Side-chain changes in a nanobody against a DUF2004 protein

The target is a DUF2004 domain-containing protein from Bacillaceae: MESIQLFTKFMGLHADTAIDERKISFESTELYQDEIDEKLIPIMHLKQLPNPIQFDTLLYEDDKGNDWIAGIVVNPATNVREYIVLIHNGQPIVNEFLL

The starting binder is a nanobody (VHH): QVQLQESGGGLVQPGGSLRLSCAASGRGSIFRPMSWFRQAPGKEREFVATAGFDPDNTFYADSVQGRFTVSRDNAKNTVYLQMNSLKPEDTAVYYCAIIRREDEDDDDYYWGQGTQVTVSS

Computed backbone of the complex, before any changes:
Amino acid sequence: MESIQLFTKFMGLHADTAIDERKISFESTELYQDEIDEKLIPIMHLKQLPNPIQFDTLLYEDDKGNDWIAGIVVNPATNVREYIVLIHNGQPIVNEFLL
Amino acid sequence: QVQLQESGGGLVQPGGSLRLSCAASGRGSIFRPMSWFRQAPGKEREFVATAGFDPDNTFYADSVQGRFTVSRDNAKNTVYLQMNSLKPEDTAVYYCAIIRREDEDDDDYYWGQGTQVTVSS
Repeated sequence: MESIQLFTKFMGLHADTAIDERKISFESTELYQDEIDEKLIPIMHLKQLPNPIQFDTLLYEDDKGNDWIAGIVVNPATNVREYIVLIHNGQPIVNEFLL
Repeated sequence: QVQLQESGGGLVQPGGSLRLSCAASGRGSIFRPMSWFRQAPGKEREFVATAGFDPDNTFYADSVQGRFTVSRDNAKNTVYLQMNSLKPEDTAVYYCAIIRREDEDDDDYYWGQGTQVTVSS
């Protein structure tokens, strides 16, 4: 499942508003684990992820003015999406391995 | 692209205080540390402070420790620098920066435009 579809799926589980995928902003970047705060991704989860992390970042502002941000870890060797953090109004509300 | 917008600079007397702000916009910026650097005339740009996503994950240059406080509002993706007990040697252009590594040997940053802080009688 691609990162945009994952973001839309996870927002849909938590949002009570319609999602317009055309308004989703997308960036792929590389981050070293020591650049990522432990409270954003728990250290026990980080230990199971690559270093550096290939990180798809997705942003969406809904029609009520809420900010939605996802970080999705992509395995660079397999291109499999392995992990999602979902942030709602500056607070991480999802931290999950994907399979 | 990431954009950084600093504000809050000005002229202040020694012993005074200023609060700088930097709003970040752009994709992925919330996951990267946000930092303050400064550059005095004729000197190299030097590190001042950094704020991680977690308020307990902050770092300061020795020259500002105990006088400056960095903080971050994650919902607004904004970093603040509270500068107290200002000294003439704090006079500089203050830059907001977001860390970005391009390879293991280089630090890379997105930079703001800078805001002037002048501490003078």

The site has two kinds of surface. Target residues L31, F55, L59, I69 and I87 form a hydrophobic patch on the strands, joined by L40 from a loop. Beside it, the target's Y32 leads into an acidic stretch, with D34 and E35 in a helix and D37 in a loop.

Numbering runs sequentially along each chain and follows no antibody scheme. Each mutant is made from, and compared with, the best design so far, called the baseline. All structures and outcomes here are computed predictions, plausible but untested by experiment.

The first mutant changes E to D at position 104, in the binder's CDR3 loop, where the glutamate only grazes target Y32. The predicted effect on binding is neutral, and the baseline stays. The aspartate grazes the same tyrosine, and binder N57 gains a hydrogen bond to target D37. Side-chain length probably matters little at so marginal a contact.

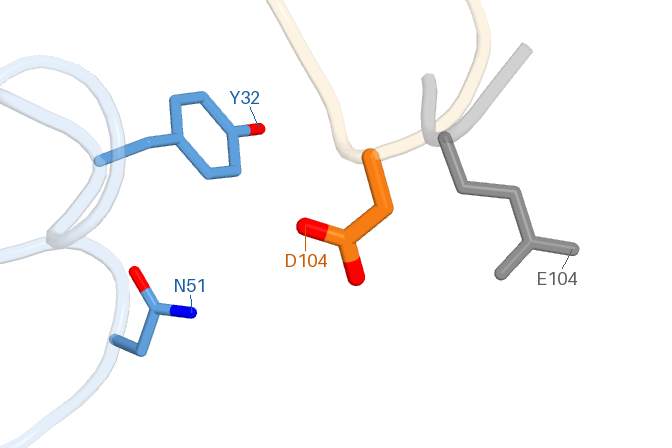
E to D at position 104 near target Y32 and N51, with the old side chain gray, the new one orange and target residues blue. Throughout, dashed lines are the polar contacts of just the one model drawn; the discussion ignores those that don't recur across predictions.

The next mutant pairs P to T at position 33, in CDR1, with R to G at position 101, in CDR3. The proline brushes target E35, and the arginine rests against target Y32. The binder's modelled hold is about the same, and neither change is kept. Binder T33 hydrogen-bonds to target D37, G101 makes only faint contact, and binder E102 now lies against target Y32. Gains and losses may cancel.

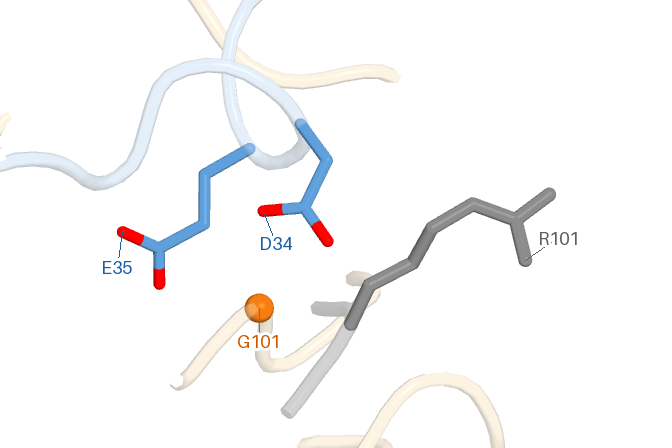
R to G at position 101, with target D34 and E35.

Now come F to S at position 31, in CDR1, and G to S at position 52, in CDR2. The phenylalanine sits among target L40, F55, T57, I69, G71, V85 and I87, while the glycine just reaches target D37. This mutant is predicted to bind more weakly than the baseline and is dropped. It cannot be placed reliably on the target. Removing a large ring from the hydrophobic patch is the likely cause, though the two changes are not tested apart.

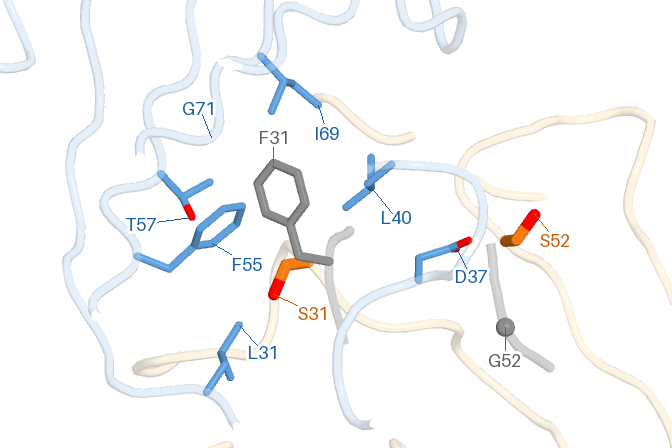
F to S at position 31 and G to S at position 52, with target residues including D37, L40, F55 and I69.

Another pair is R to S at position 32, in CDR1, and R to K at position 101. Binder R32 hydrogen-bonds to target T29 and leans on target L31, while binder R101 lies against target Y32. The computed association seems to improve greatly, and this mutant becomes the baseline. The serine hydrogen-bonds to the backbone of target E35. The lysine fits against target Y32, D34 and E35, forming a salt bridge with D34 and a backbone hydrogen bond with E35. Binder N57, A75 and E104 also gain contacts with target D37, D67 and Y32, respectively. Together the changes appear to seat the loops against the acidic stretch, but neither can take the credit alone.

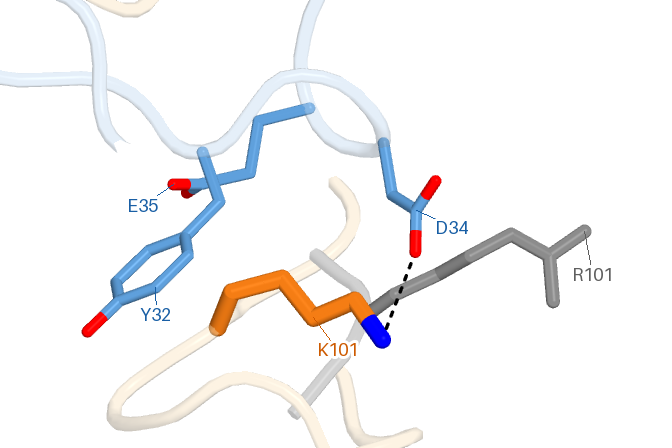
R to K at position 101, with target Y32, D34 and E35.

The following mutant has F to W at position 53, in CDR2, and D to S at position 103, in CDR3. The phenylalanine contacts target D37, L40 and I87, with a backbone hydrogen bond to D37, and the aspartate skims target Y32. Predicted affinity falls sharply, so the baseline stands. The tryptophan keeps those contacts and adds target G90, while the serine still skims the tyrosine. The contacts do not explain the loss, although the larger ring may be hard to accommodate.

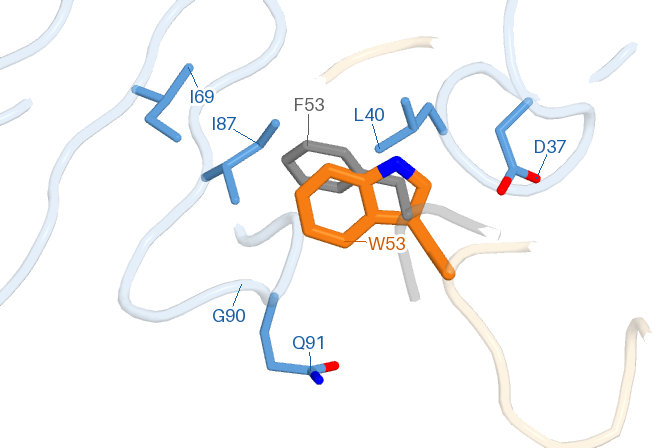
F to W at position 53, with target residues including D37, L40, I87 and G90.

I to L at position 99 alters a CDR3 residue that rests against target E35. This presumably makes the binder far inferior to the baseline in modelled binding, and it is discarded. No dependable complex emerges to show why. The two side chains are equal in size, so the position of the branch may matter to the loop's shape.

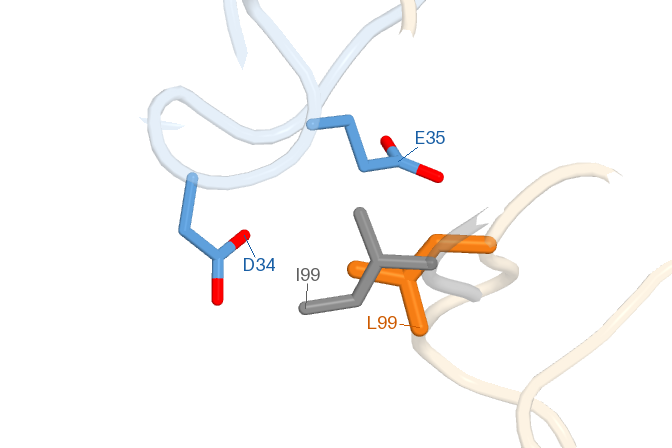
I to L at position 99, with target D34 and E35.

P to T at position 33 returns by itself, with the proline now lying against target D37. The predicted effect is a large reduction in binding, and proline stays. The mutant's placement is uncertain. The same change was tolerated alongside glycine at 101 in the starting design, so its cost seems to depend on context. The present CDR1 arrangement may need proline's rigidity.

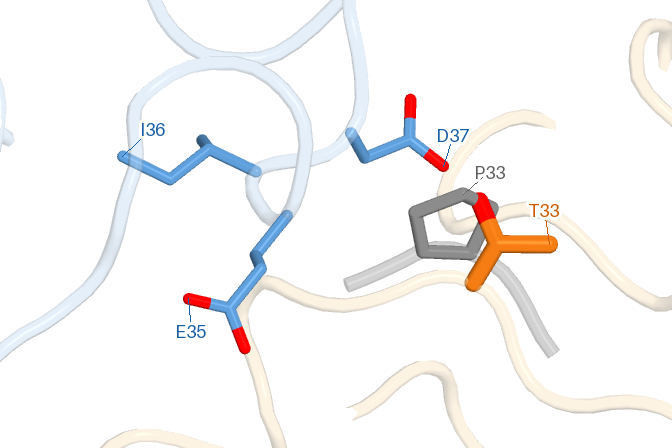
P to T at position 33, with target E35, I36 and D37.

I to Y at position 99 again replaces the isoleucine beside target E35. The binder's predicted hold tightens, and the tyrosine joins the baseline. It lies against both D34 and E35 of the target. Elsewhere, binder R100 gains a salt bridge with target E35, binder E104 a backbone hydrogen bond to target Y32, and binder F31 a contact with target A70. The ring probably spans the helix in a way that neither isoleucine nor leucine can.

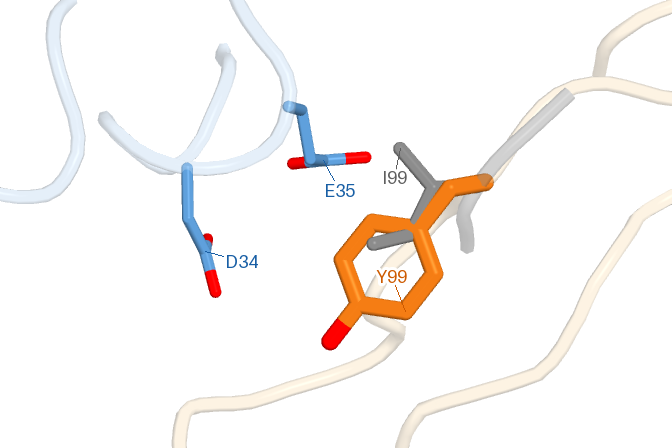
I to Y at position 99, with target D34 and E35.

Next are N to W at position 57, in CDR2, and R to F at position 100, in CDR3. The asparagine hydrogen-bonds to target D37 and touches target K39. The arginine touches target L31 and forms the salt bridge with target E35. This mutant is computed to bind far more weakly and is set aside. Both rings make only glancing contact, and the new contacts of binder F31 and E104 disappear, although binder D54 gains a salt bridge with target K39. Bulky rings are probably poor substitutes for these polar partners of the target's acids.

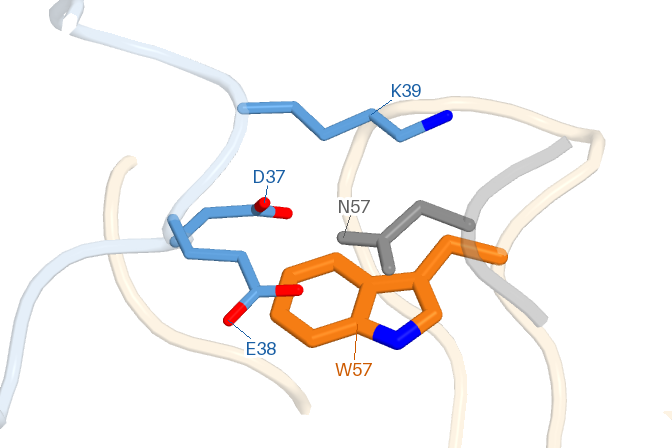
N to W at position 57, with target D37, E38 and K39.

R to H at position 27, in CDR1, comes with D to I at position 103. The arginine has a backbone hydrogen bond to target E27 and a salt bridge with target E35, while the aspartate hardly reaches target Y32. The modelled association seems to deteriorate, and the baseline remains. The histidine keeps the backbone bond, hydrogen-bonds to target S25 and contacts target F26, E27, T57 and L59. The isoleucine finds no lasting partner. Target E35 loses its salt bridges to binder positions 27 and 100, which may outweigh the added packing.

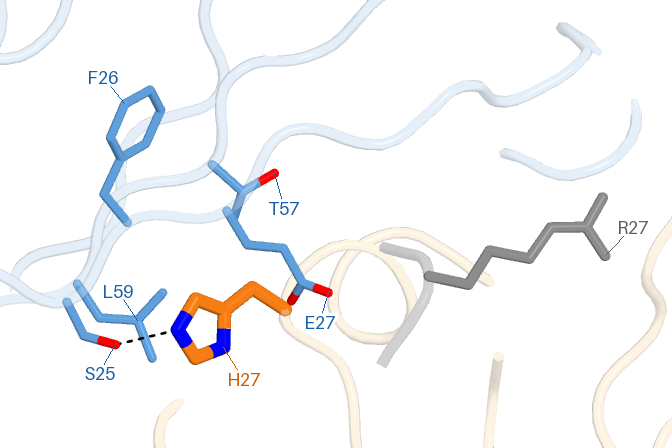
R to H at position 27, with target S25, F26, E27, T57 and L59.

G to S at position 26, in CDR1, and D to G at position 103 replace residues that only brush target E27 and Y32, respectively. Expected affinity drops steeply, and neither is kept. The serine hydrogen-bonds to target E27, and the new glycine makes no consistent contact. Binder R27 gains packing with target L59, but binder F31 and K101 lose theirs with target A70 and D34. Removing one glycine and adding another may disturb either loop's shape.

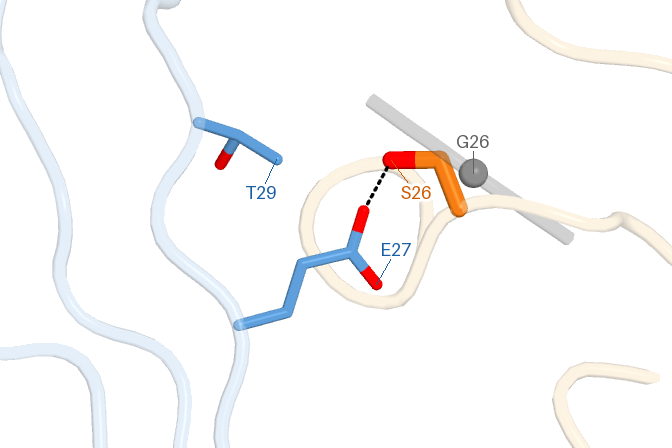
G to S at position 26, with target E27 and T29.

F to L at position 53 replaces a ring that now touches target D37 and I87. In predicted binding, this makes the binder far superior to the baseline, which it replaces. The leucine keeps the backbone hydrogen bond to target D37 and nestles against D37 and L40. Binder I30 and F31 gain contacts with target L59 and I87, and binder D54 hydrogen-bonds to target Q91. Binder A75 and K101 give up packing with target D67 and D34. A smaller hydrophobic residue plausibly lets CDR1 settle further into the patch, which also fits the poor result of the mutant carrying tryptophan here.

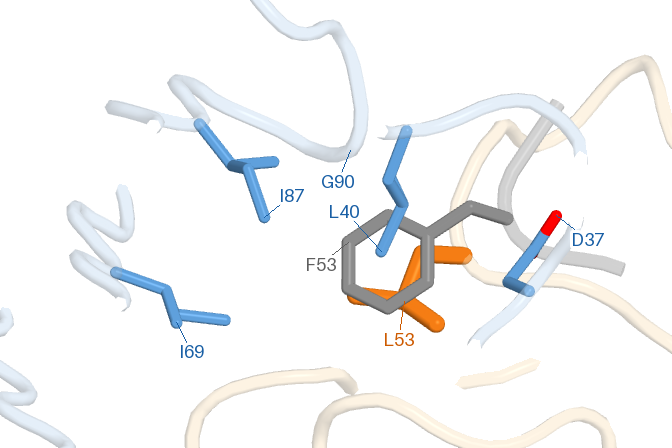
F to L at position 53, with target D37, L40, I69, I87 and G90.

E to K at position 104 reverses the charge of a residue that once more only grazes target Y32. The computed effect on binding is neutral, so glutamate stays. The lysine makes the same light contact. Taken with the earlier aspartate, this suggests that the position contributes little.

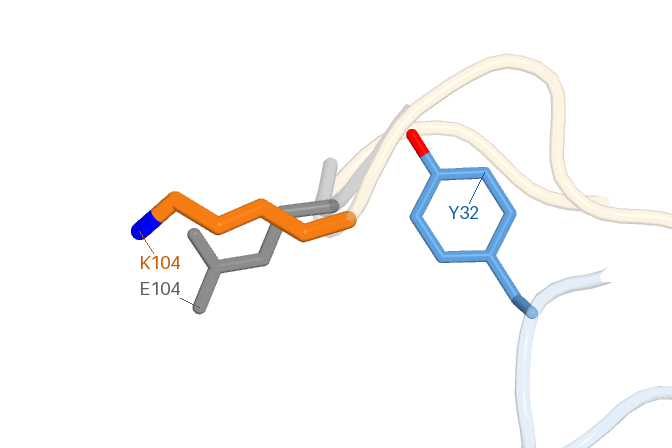
E to K at position 104, with target Y32.

R to S at position 100 shortens a side chain that lies along target E35. The modelled hold loosens, and arginine is retained. The serine hydrogen-bonds to that glutamate, and binder Y99 to target D34, while binder L53 loses its packing with target D37. The new hydrogen bonds apparently cannot replace a long, positive side chain beside an acidic helix.

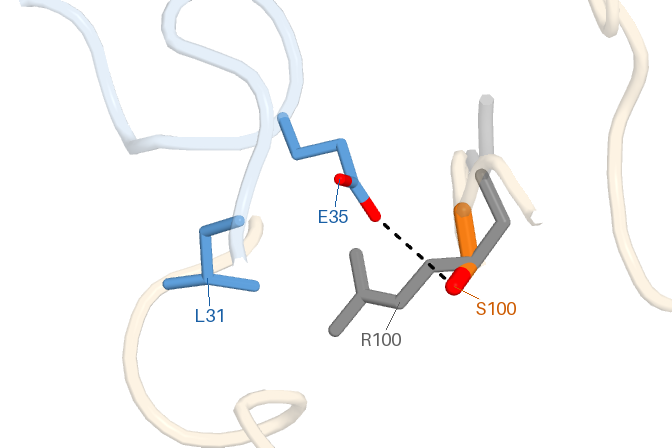
R to S at position 100, with target L31 and E35.

G to D at position 26 is combined with K to R at position 101. The glycine lightly touches target E27, and the lysine engages target Y32, D34 and E35. This mutant is expected to bind more weakly than the baseline and is not kept. The arginine preserves the salt bridge and backbone hydrogen bond but loses packing with target E35. The aspartate puts a negative charge near target E27. Binder R27 gains strand contacts but loses its salt bridge with target E35, and binder I30 and L53 each lose some packing. Charge repulsion, a poorer fit at 101, or both could be responsible.

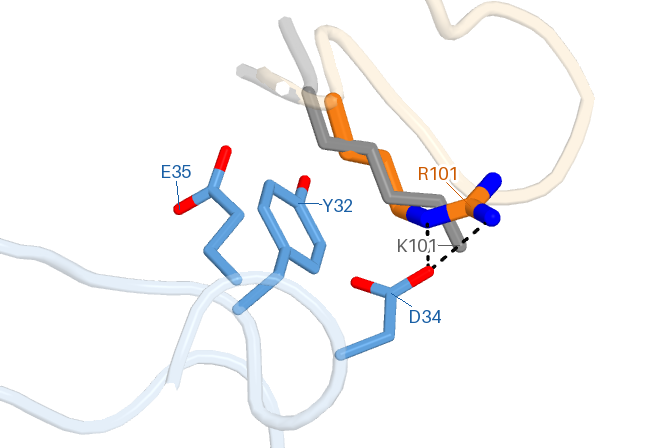
K to R at position 101, with target Y32, D34 and E35.

G to Y at position 26 replaces the same glycine near target E27. The predicted association seems to worsen, and glycine stays. The tyrosine lies against target E27 and T29 and hydrogen-bonds to T29. Yet binder R27 again loses its salt bridge with target E35, and binder I30 and L53 lose packing with target L59 and D37. A side chain here may shift CDR1 from its preferred seat, consistent with the mutants carrying serine and aspartate.

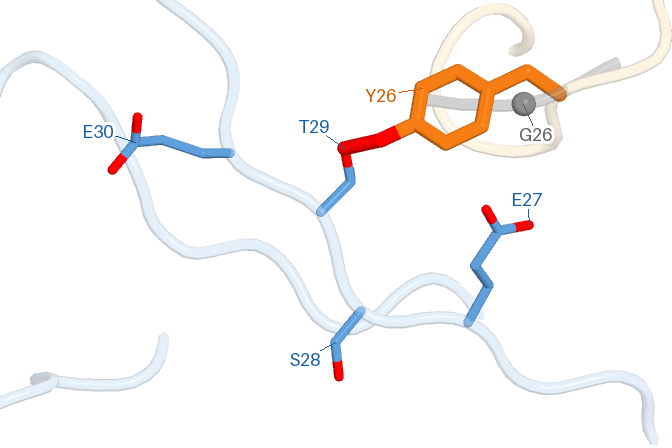
G to Y at position 26, with target E27, S28, T29 and E30.

L to K at position 53 replaces the leucine resting against target D37 and L40. Computed affinity slips a long way, and leucine is kept. No trustworthy arrangement of the complex is found. Despite the nearby aspartate, the spot probably lies too close to the hydrophobic patch to accept a charge.

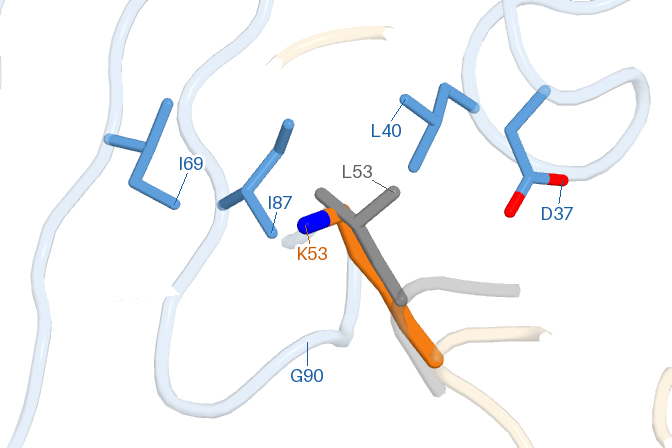
L to K at position 53, with target D37, L40, I69, I87 and G90.

The best design carries R to S at position 32, F to L at position 53, I to Y at position 99 and R to K at position 101. Its interface is modelled with confidence, and it is predicted to bind far better than the starting nanobody. Its sequence is: QVQLQESGGGLVQPGGSLRLSCAASGRGSIFSPMSWFRQAPGKEREFVATAGLDPDNTFYADSVQGRFTVSRDNAKNTVYLQMNSLKPEDTAVYYCAIYRKEDEDDDDYYWGQGTQVTVSS

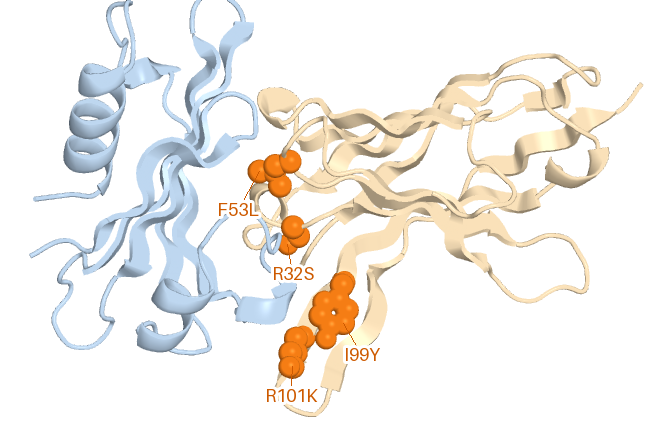
The final complex, with the target pale blue, the binder pale orange and the side chains that differ from the start as orange spheres.

For this target, the predictions favor a binder that covers the hydrophobic patch and meets the acidic stretch with polar and positive groups. Binder I30 and the ring of F31 cover the patch, with a medium-sized hydrophobic residue, leucine, at 53 on its edge. Binder P33, N57 and the backbone at 31 and 53 surround target D37. Against target D34 and E35, the favored binder residues are a small serine at 32 together with lysine at 101, tyrosine at 99, and arginines at 27 and 100. Binder position 104 tolerates either charge.

The predictions disfavor tyrosine at binder position 26, lysine at 53, leucine at 99, serine at 100 and, once S32 and K101 are in place, threonine at 33. Paired changes also warn, less directly, against any side chain at 26, a small polar residue at 31, bulky rings at 53, 57 or 100, and replacing the aspartate at 103. They give little reason to add a contact at one position if it costs salt bridges or packing elsewhere.